# Swaps in a minibinder against a Gordonia DUF222 protein

The target is a DUF222 domain-containing protein from Gordonia.

Target sequence: MTATAAAGDIANLVEQTTALGGTIPTELVDIIATIDAVNHWDPPQPGDLASLCRRGDLTADNAATILDAALVQPNRQPGDLKITAKHELTQRFTHVLAGPAGDELVKSLRPAFQQASTNVADAANLIAPGDRVDILTDADDDTIRAWRTLGEHKATLDRVSAVIDLLTDRFEVLGVPQPWHVGNAIRAAMYTPDADHLALVARALLAPNGTGGARAGRWHSIAAALTLNTPSVARAILDTAHHTHLEEVAAERNKVQTNEAATRPGRTAA

Starting binder: MDVPALALINRRGYETAIAILRRAEEENEGLTPSELRRVRAFLAQSQFAIDTFMSEDVRKRLLEENEDLRRGLRRALEKRS

Backbone model:
Amino acid sequence: MTATAAAGDIANLVEQTTALGGTIPTELVDIIATIDAVNHWDPPQPGDLASLCRRGDLTADNAATILDAALVQPNRQPGDLKITAKHELTQRFTHVLAGPAGDELVKSLRPAFQQASTNVADAANLIAPGDRVDILTDADDDTIRAWRTLGEHKATLDRVSAVIDLLTDRFEVLGVPQPWHVGNAIRAAMYTPDADHLALVARALLAPNGTGGARAGRWHSIAAALTLNTPSVARAILDTAHHTHLEEVAAERNKVQTNEAATRPGRTAA
Amino acid sequence: MDVPALALINRRGYETAIAILRRAEEENEGLTPSELRRVRAFLAQSQFAIDTFMSEDVRKRLLEENEDLRRGLRRALEKRS
């Protein structure tokens, strides 16, 4: 049980989700509050009881409390307890994020994603990927508006994508990459409408961010096809794609056997 | 009826382009400047996706559909001669 995510990744997830108008589910907020409490814990310094007595700091009112504290001698330093607690709380955060709380978090990003992807798709009906600013000469108002706002929509999609990257790469909410995950397929499951489109979406996500010009980048030609899936839906899509992959491997093995039988020595080339 | 592969890229853009070209054929009329821009934008979007994103299997189907649309566009442009 080894998490790749760190406390900085938790802070990044919260900041980036909130900036997009998303929400952090209560169970995750509670874990973050607990981590903060551990961070602010000021462990009591081991006291020299003799010094306390000499200074008059041991009193009738506090003696039992101070003597009880003196009986507790940890085998471990307070800093080690902080490190252990934060590590285990980060593991719990990651575990909870891989469940229904992760689905809720991604659902809260759908309004920002859907608005931006719809606007890019609509703009793509008026602006070709390679168009330059000179198309605005004698352009109608709709084309001018699309041109002016396209960069903003691209930026929103890029920001949603950064949150999805944290979920898939740092928190591994979809698990670790497997040999049958072609290209960027595990992350692409968060955006594809179904398993049939997974390879298309994965290839589009590999394209450089500036592909298709500075306006909408890699989003320009694919935005109309994209959804934003919860981790639960994405896992189901990956399971479907895995089943299809196994069928393809079996079919290719059968084809190789047939071709080997057909290409025995003594046959004329076709 | 199968969904055309080009519709996977942008369904509304595809449907708009088809409607424009079909109208031009049925009415034997050329395209307005707005219609021409919409058809050209979709064709450019489609060609870019084909060139950039496609596996070989999907690419052939998309190229055939894209060429059909380009033939329709050429016919519509010739109606002004």

All structures and effects on binding here are a model's informed guesses, computed rather than measured.

## Trial 1: Phe48Ala

Suppose Phe48Ala is introduced into the starting binder. What happens to its binding?

Result: It is predicted to weaken. Phe48, on the binder's second helix, rests against the target's Pro129, Thr211 and Gly212. With alanine, no reliable bound arrangement emerges, probably because a methyl group cannot replace the ring's broad nonpolar surface.

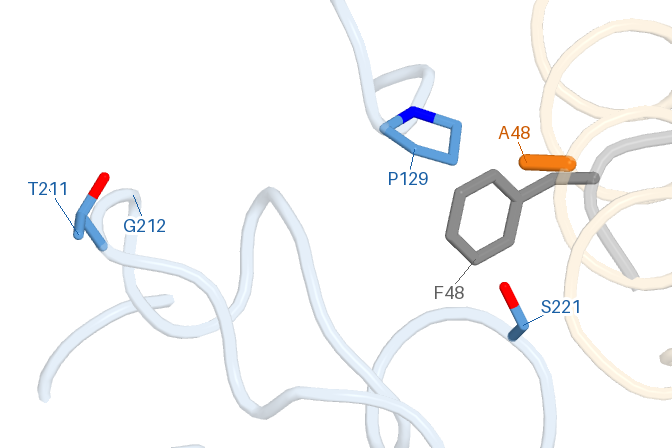
Phe48Ala near the target's Pro129, Thr211, Gly212 and Ser221, with the old side chain gray, the new one orange and target residues blue. Dashes in these pictures mark polar contacts in a single prediction; the description keeps to bonds found in a majority of the models.

## Trial 2: Ala41Leu

Is Ala41Leu a help, a hindrance or neither?

Result: A predicted hindrance. Ala41, also on the second helix, sits against the target's Leu126. Leucine could in principle extend that hydrophobic contact, but the binder's placement becomes uncertain, suggesting that the extra bulk fits poorly.

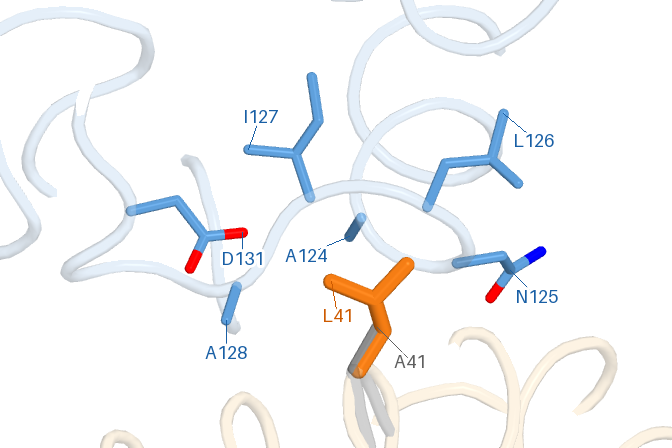
Ala41Leu laid onto the earlier pose, beside target residues Ala124 to Ala128 and Asp131.

## Trial 3: Ala41Glu

Does the Ala41Glu variant bind more weakly or more strongly than the best design so far?

Result: More weakly, the model predicts. Alanine's contact with the target's Leu126 again gives way to an uncertain pose. Glutamate adds both length and charge, either of which may be unwelcome beside a nonpolar side chain.

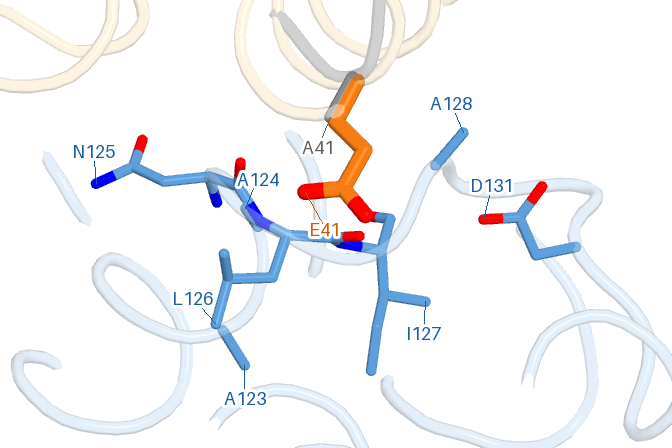
Ala41Glu laid onto the earlier pose, beside target residues Ala123 to Ala128 and Asp131.

## Trial 4: Asn10Tyr

Would ordering Asn10Tyr give you a better binder?

Result: No, a worse one is expected. Asn10, in the binder's opening loop, hydrogen-bonds to the target's Asn125 and touches its Ala224. The tyrosine variant cannot be placed with confidence, perhaps because a long ring cannot reproduce the short amide's bonding geometry.

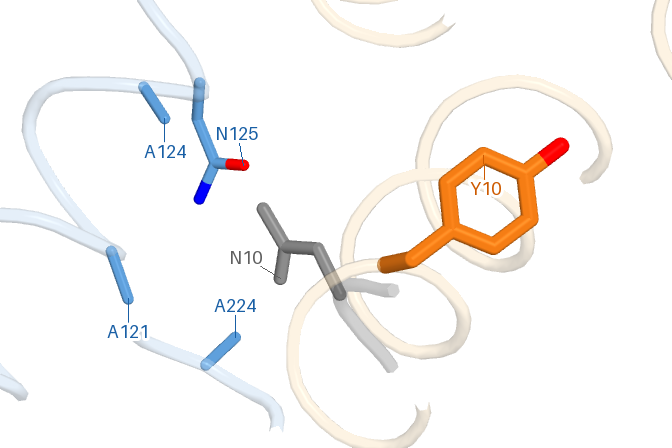
Asn10Tyr laid onto the earlier pose, near the target's Ala121, Ala124, Asn125 and Ala224.

## Trial 5: Thr52Asn

What happens to affinity when Thr52Asn is introduced?

Result: Predicted affinity rises. Thr52, at the end of the second helix, hydrogen-bonds through its backbone to the target's Arg203. Asparagine both hydrogen-bonds to that arginine and lies against it, and its amide oxygen is a plausible partner for the positive group.

Other contacts shift too. The binder's Phe48 leaves the target's Thr211 and Gly212 and gains Ala204. The binder's Gln45 gains a hydrogen bond to the backbone of the target's Ala124, and binder Met54 meets target Ala199. The benefit may partly reflect this reseating. Asn52 is carried forward.

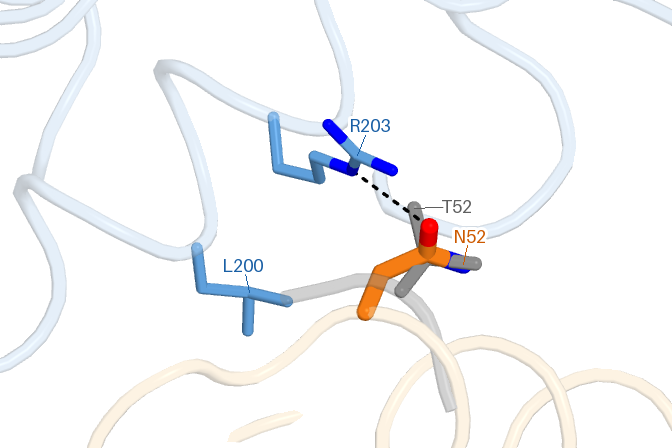
Thr52Asn near the target's Leu200 and Arg203, with the old binder laid onto the new pose.

## Trial 6: Phe53Trp

Does Phe53Trp improve binding?

Result: Yes, by a large margin in the prediction. In the loop after the second helix, Phe53 touches the target's Leu200. Tryptophan keeps that contact and spreads along the same target helix to Asp196 and His197, so its larger ring system probably covers more surface. Trp53 joins Asn52 in the best design so far.

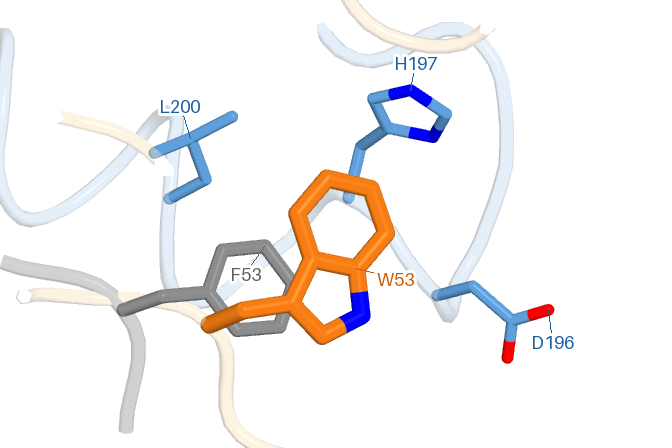
Phe53Trp beside the target's Asp196, His197 and Leu200.

## Trial 7: Leu8Val + Leu62Asp

Suppose Leu8Val + Leu62Asp is introduced. How does binding respond?

Result: It is predicted to weaken sharply. Leu8, in the opening loop, hydrogen-bonds through its backbone to the target's His197, whereas valine makes no lasting contact. The binder's Phe48 also loses the target's Leu200 and Ile222, and binder Asn52 loses its bond to target Arg203.

Position 62, on the third helix, has no steady target contact before or after, though a charge there might disturb the binder's own fold. Neither swap can be singled out.

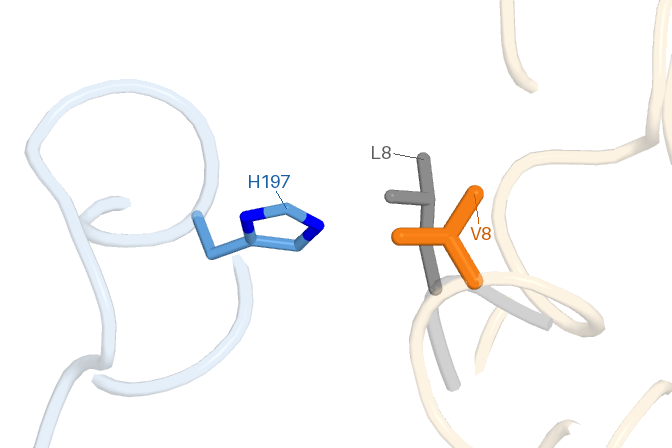
Leu8Val beside the target's His197.

## Trial 8: Asn52Phe + Trp53Tyr

What is your verdict on Asn52Phe + Trp53Tyr: help, hindrance or neither?

Result: A major hindrance, as modelled. Phe52 still leans on the target's Arg203 but lacks asparagine's hydrogen bond. Tyr53 keeps the target's Leu200 and bonds to the backbone of its Asp196, while giving up tryptophan's packing against Asp196 and His197. The new bond apparently cannot offset these losses, though each swap's share is unknown.

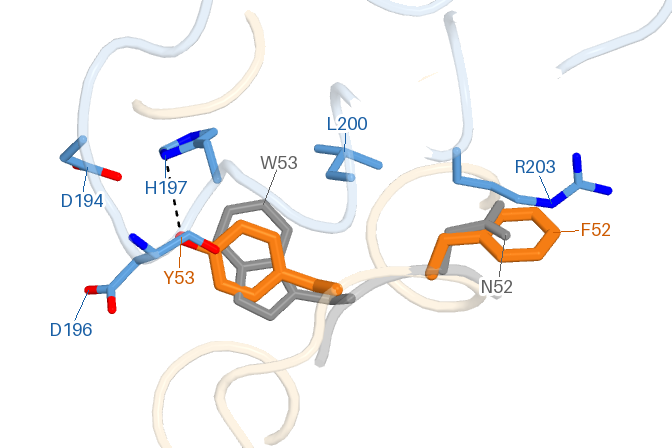
Asn52Phe + Trp53Tyr near the target's Asp194, Asp196, His197, Leu200 and Arg203.

## Trial 9: Ala49Leu

Is the Ala49Leu variant weaker or stronger than the best design so far?

Result: Much weaker, according to the prediction. Ala49, on the second helix, only grazes the target's Leu200. Leucine makes fuller contact, but the binder's Phe48 loses its own hold on that residue. Hydrogen bonds from binder Leu8 to target His197 and from binder Gln45 to target Ala124 also vanish. The longer side chain seems to displace more useful interactions.

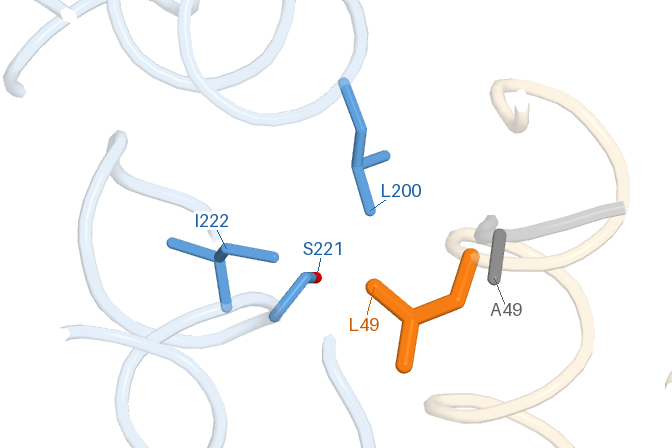
Ala49Leu near the target's Leu200, Ser221 and Ile222.

## Trial 10: Asn10Lys

Would an order for Asn10Lys get you a better binder?

Result: No, a far worse one is predicted. Asn10 bonds to the target's Asn125 and touches its Ala224, while lysine leaves no dependable pose. Lysine can donate hydrogen bonds, but it is long and charged. Together with the tyrosine outcome, this suggests that the site prefers a compact amide.

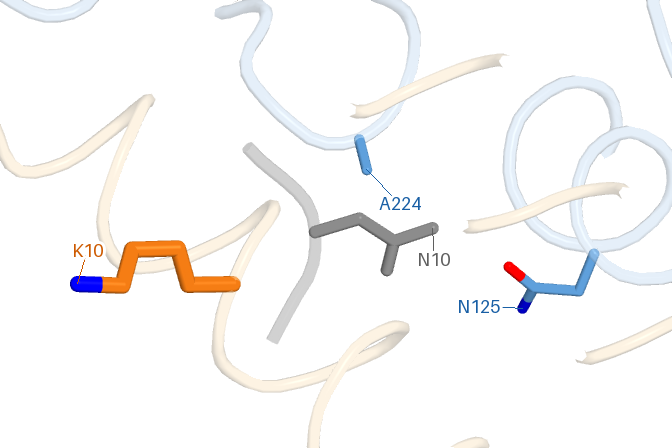
Asn10Lys laid onto the earlier pose, near the target's Asn125 and Ala224.

## Trial 11: Arg38Trp + Phe48Asn

What does Arg38Trp + Phe48Asn do to affinity?

Result: Computed affinity falls steeply. On the second helix, Arg38 lies against the target's Leu126, and Phe48 nestles among the target's Leu200, Arg203, Ala204, Ser221 and Ile222. The variant has no convincing bound position. Losing the ring at 48 is a plausible cause, as with Phe48Ala, but Trp38 may contribute.

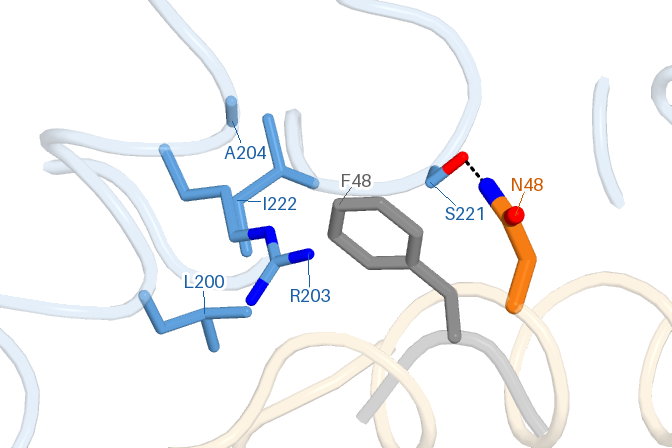
Phe48Asn among the target's Leu200, Arg203, Ala204, Ser221 and Ile222.

## Trial 12: Ile9Leu

Is binding improved by Ile9Leu?

Result: No, the predicted effect is roughly neutral. Ile9, in the opening loop, brushes the target's Ala224 and Ala225. Leucine also skims the target's Leu200 and Ser221, but all these contacts are faint, which may explain why the similarly sized residues perform alike. Ile9 stays.

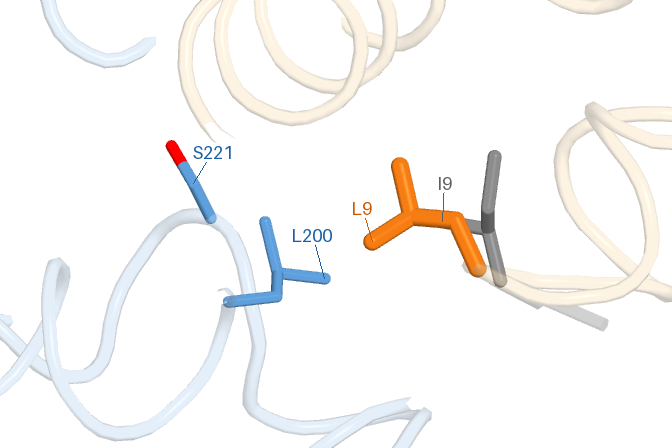
Ile9Leu near the target's Leu200 and Ser221.

## Trial 13: Ala41Gln + Phe48Tyr

Suppose the binder receives Ala41Gln + Phe48Tyr. What becomes of its binding?

Result: It is expected to weaken greatly. Ala41 lightly touches target residues Ala124 to Ala128. Glutamine bonds to the backbone of the target's Ala124 and presses on its Asn125 and Ala128. Tyr48 bonds to the backbone of the target's Ala204 but loses phenylalanine's packing with the target's Arg203 and Ile222.

The binder's Arg37 even gains a salt bridge to the target's Asp131. These polar gains may not repay the lost packing and the cost of shedding water, but the contacts do not settle which swap is responsible.

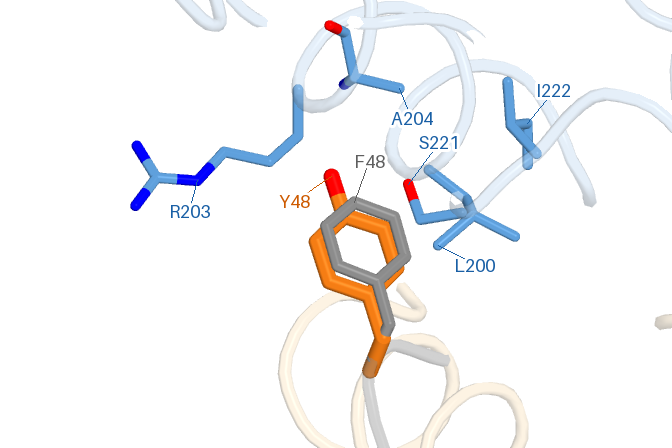
Phe48Tyr among the target's Leu200, Arg203, Ala204, Ser221 and Ile222.

## Trial 14: Ala49Pro + Met54Pro

Does Ala49Pro + Met54Pro help, hinder or do neither?

Result: It is predicted to help. Like alanine, Pro49 only grazes the target's Leu200, and Pro54, in the loop after the second helix, keeps methionine's contact with the target's Ala199. The gains lie elsewhere: binder Ile9 settles against target Leu200 and Ala225, and binder Arg37 against target Thr143.

Proline restricts the backbone, so the pair may favor a shape that seats better. Neither swap is tested alone, and both are carried forward.

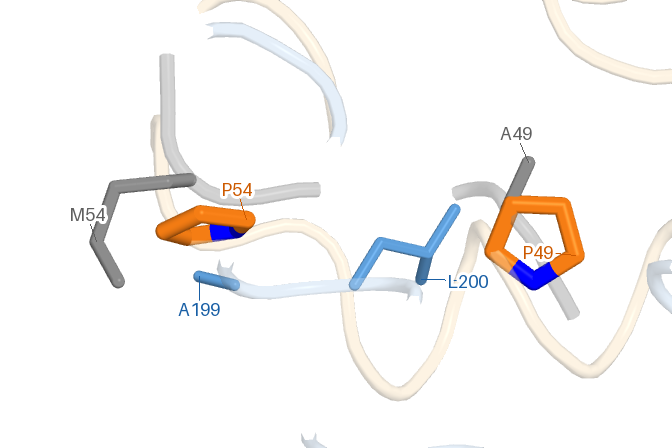
Ala49Pro + Met54Pro near the target's Ala199 and Leu200.

## Trial 15: Arg40Ala + Ala41Ser

Does Arg40Ala + Ala41Ser bind more weakly or more strongly than the best design so far?

Result: More weakly, by prediction. Position 40, on the second helix, has no steady target contact with either residue. Ser41 keeps alanine's contacts with the target's Asn125 and Leu126 and adds a hydrogen bond to the latter's backbone, while binder Gln45 loses its packing with target Ser221. These small changes do not clearly explain the decline or assign it to either swap.

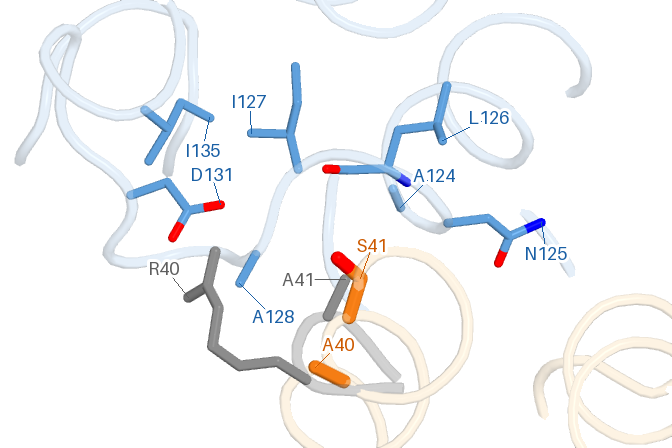
Arg40Ala + Ala41Ser near target residues Ala124 to Ala128, Asp131 and Ile135.

## The final design

The best design overall carries Ala49Pro + Thr52Asn + Phe53Trp + Met54Pro. It is predicted to bind far better than the starting binder, with a confidently modelled interface.

Final sequence: MDVPALALINRRGYETAIAILRRAEEENEGLTPSELRRVRAFLAQSQFPIDNWPSEDVRKRLLEENEDLRRGLRRALEKRS

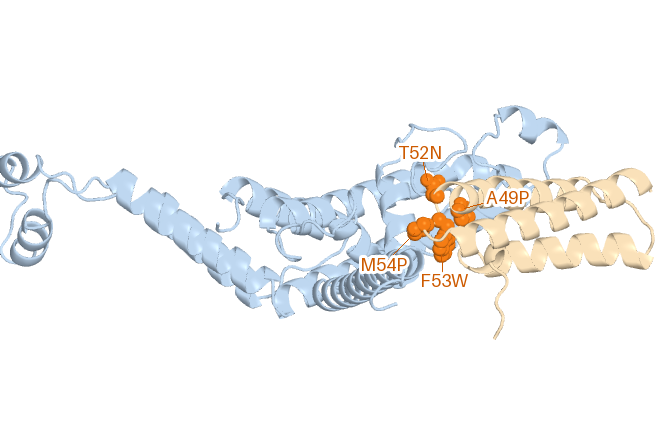
The whole final complex, with the target pale blue, the binder pale orange and side chains that differ from the start as orange spheres.

## What this target wants

The predictions favor broad aromatic packing around the target's Leu200, with binder Phe48 reaching target Ala204 and Ile222, and binder Trp53 reaching target His197. They also favor asparagine at binder position 52, against the target's Arg203, although that hydrogen bond is absent from the final model. Prolines at binder positions 49 and 54 are favored as a pair.

Near the target's Ala124 to Leu126, the preferred binder residues are the short amide of Asn10 and the small, nonpolar Ala41, with Gln45 bonding to the target's backbone. The binder's opening loop adds a backbone bond from Leu8 to target His197, and its position 9 accepts isoleucine or leucine. Binder Arg12 and Ser34 pair with target Asp122 and Asp140, respectively, but their importance is untested.

The predictions discourage long side chains at binder position 10, leucine or glutamate at 41, leucine at 49 and removal of the ring at 48. Extra hydrogen bonds alone are a poor guide, since several variants gain them and still lose predicted affinity.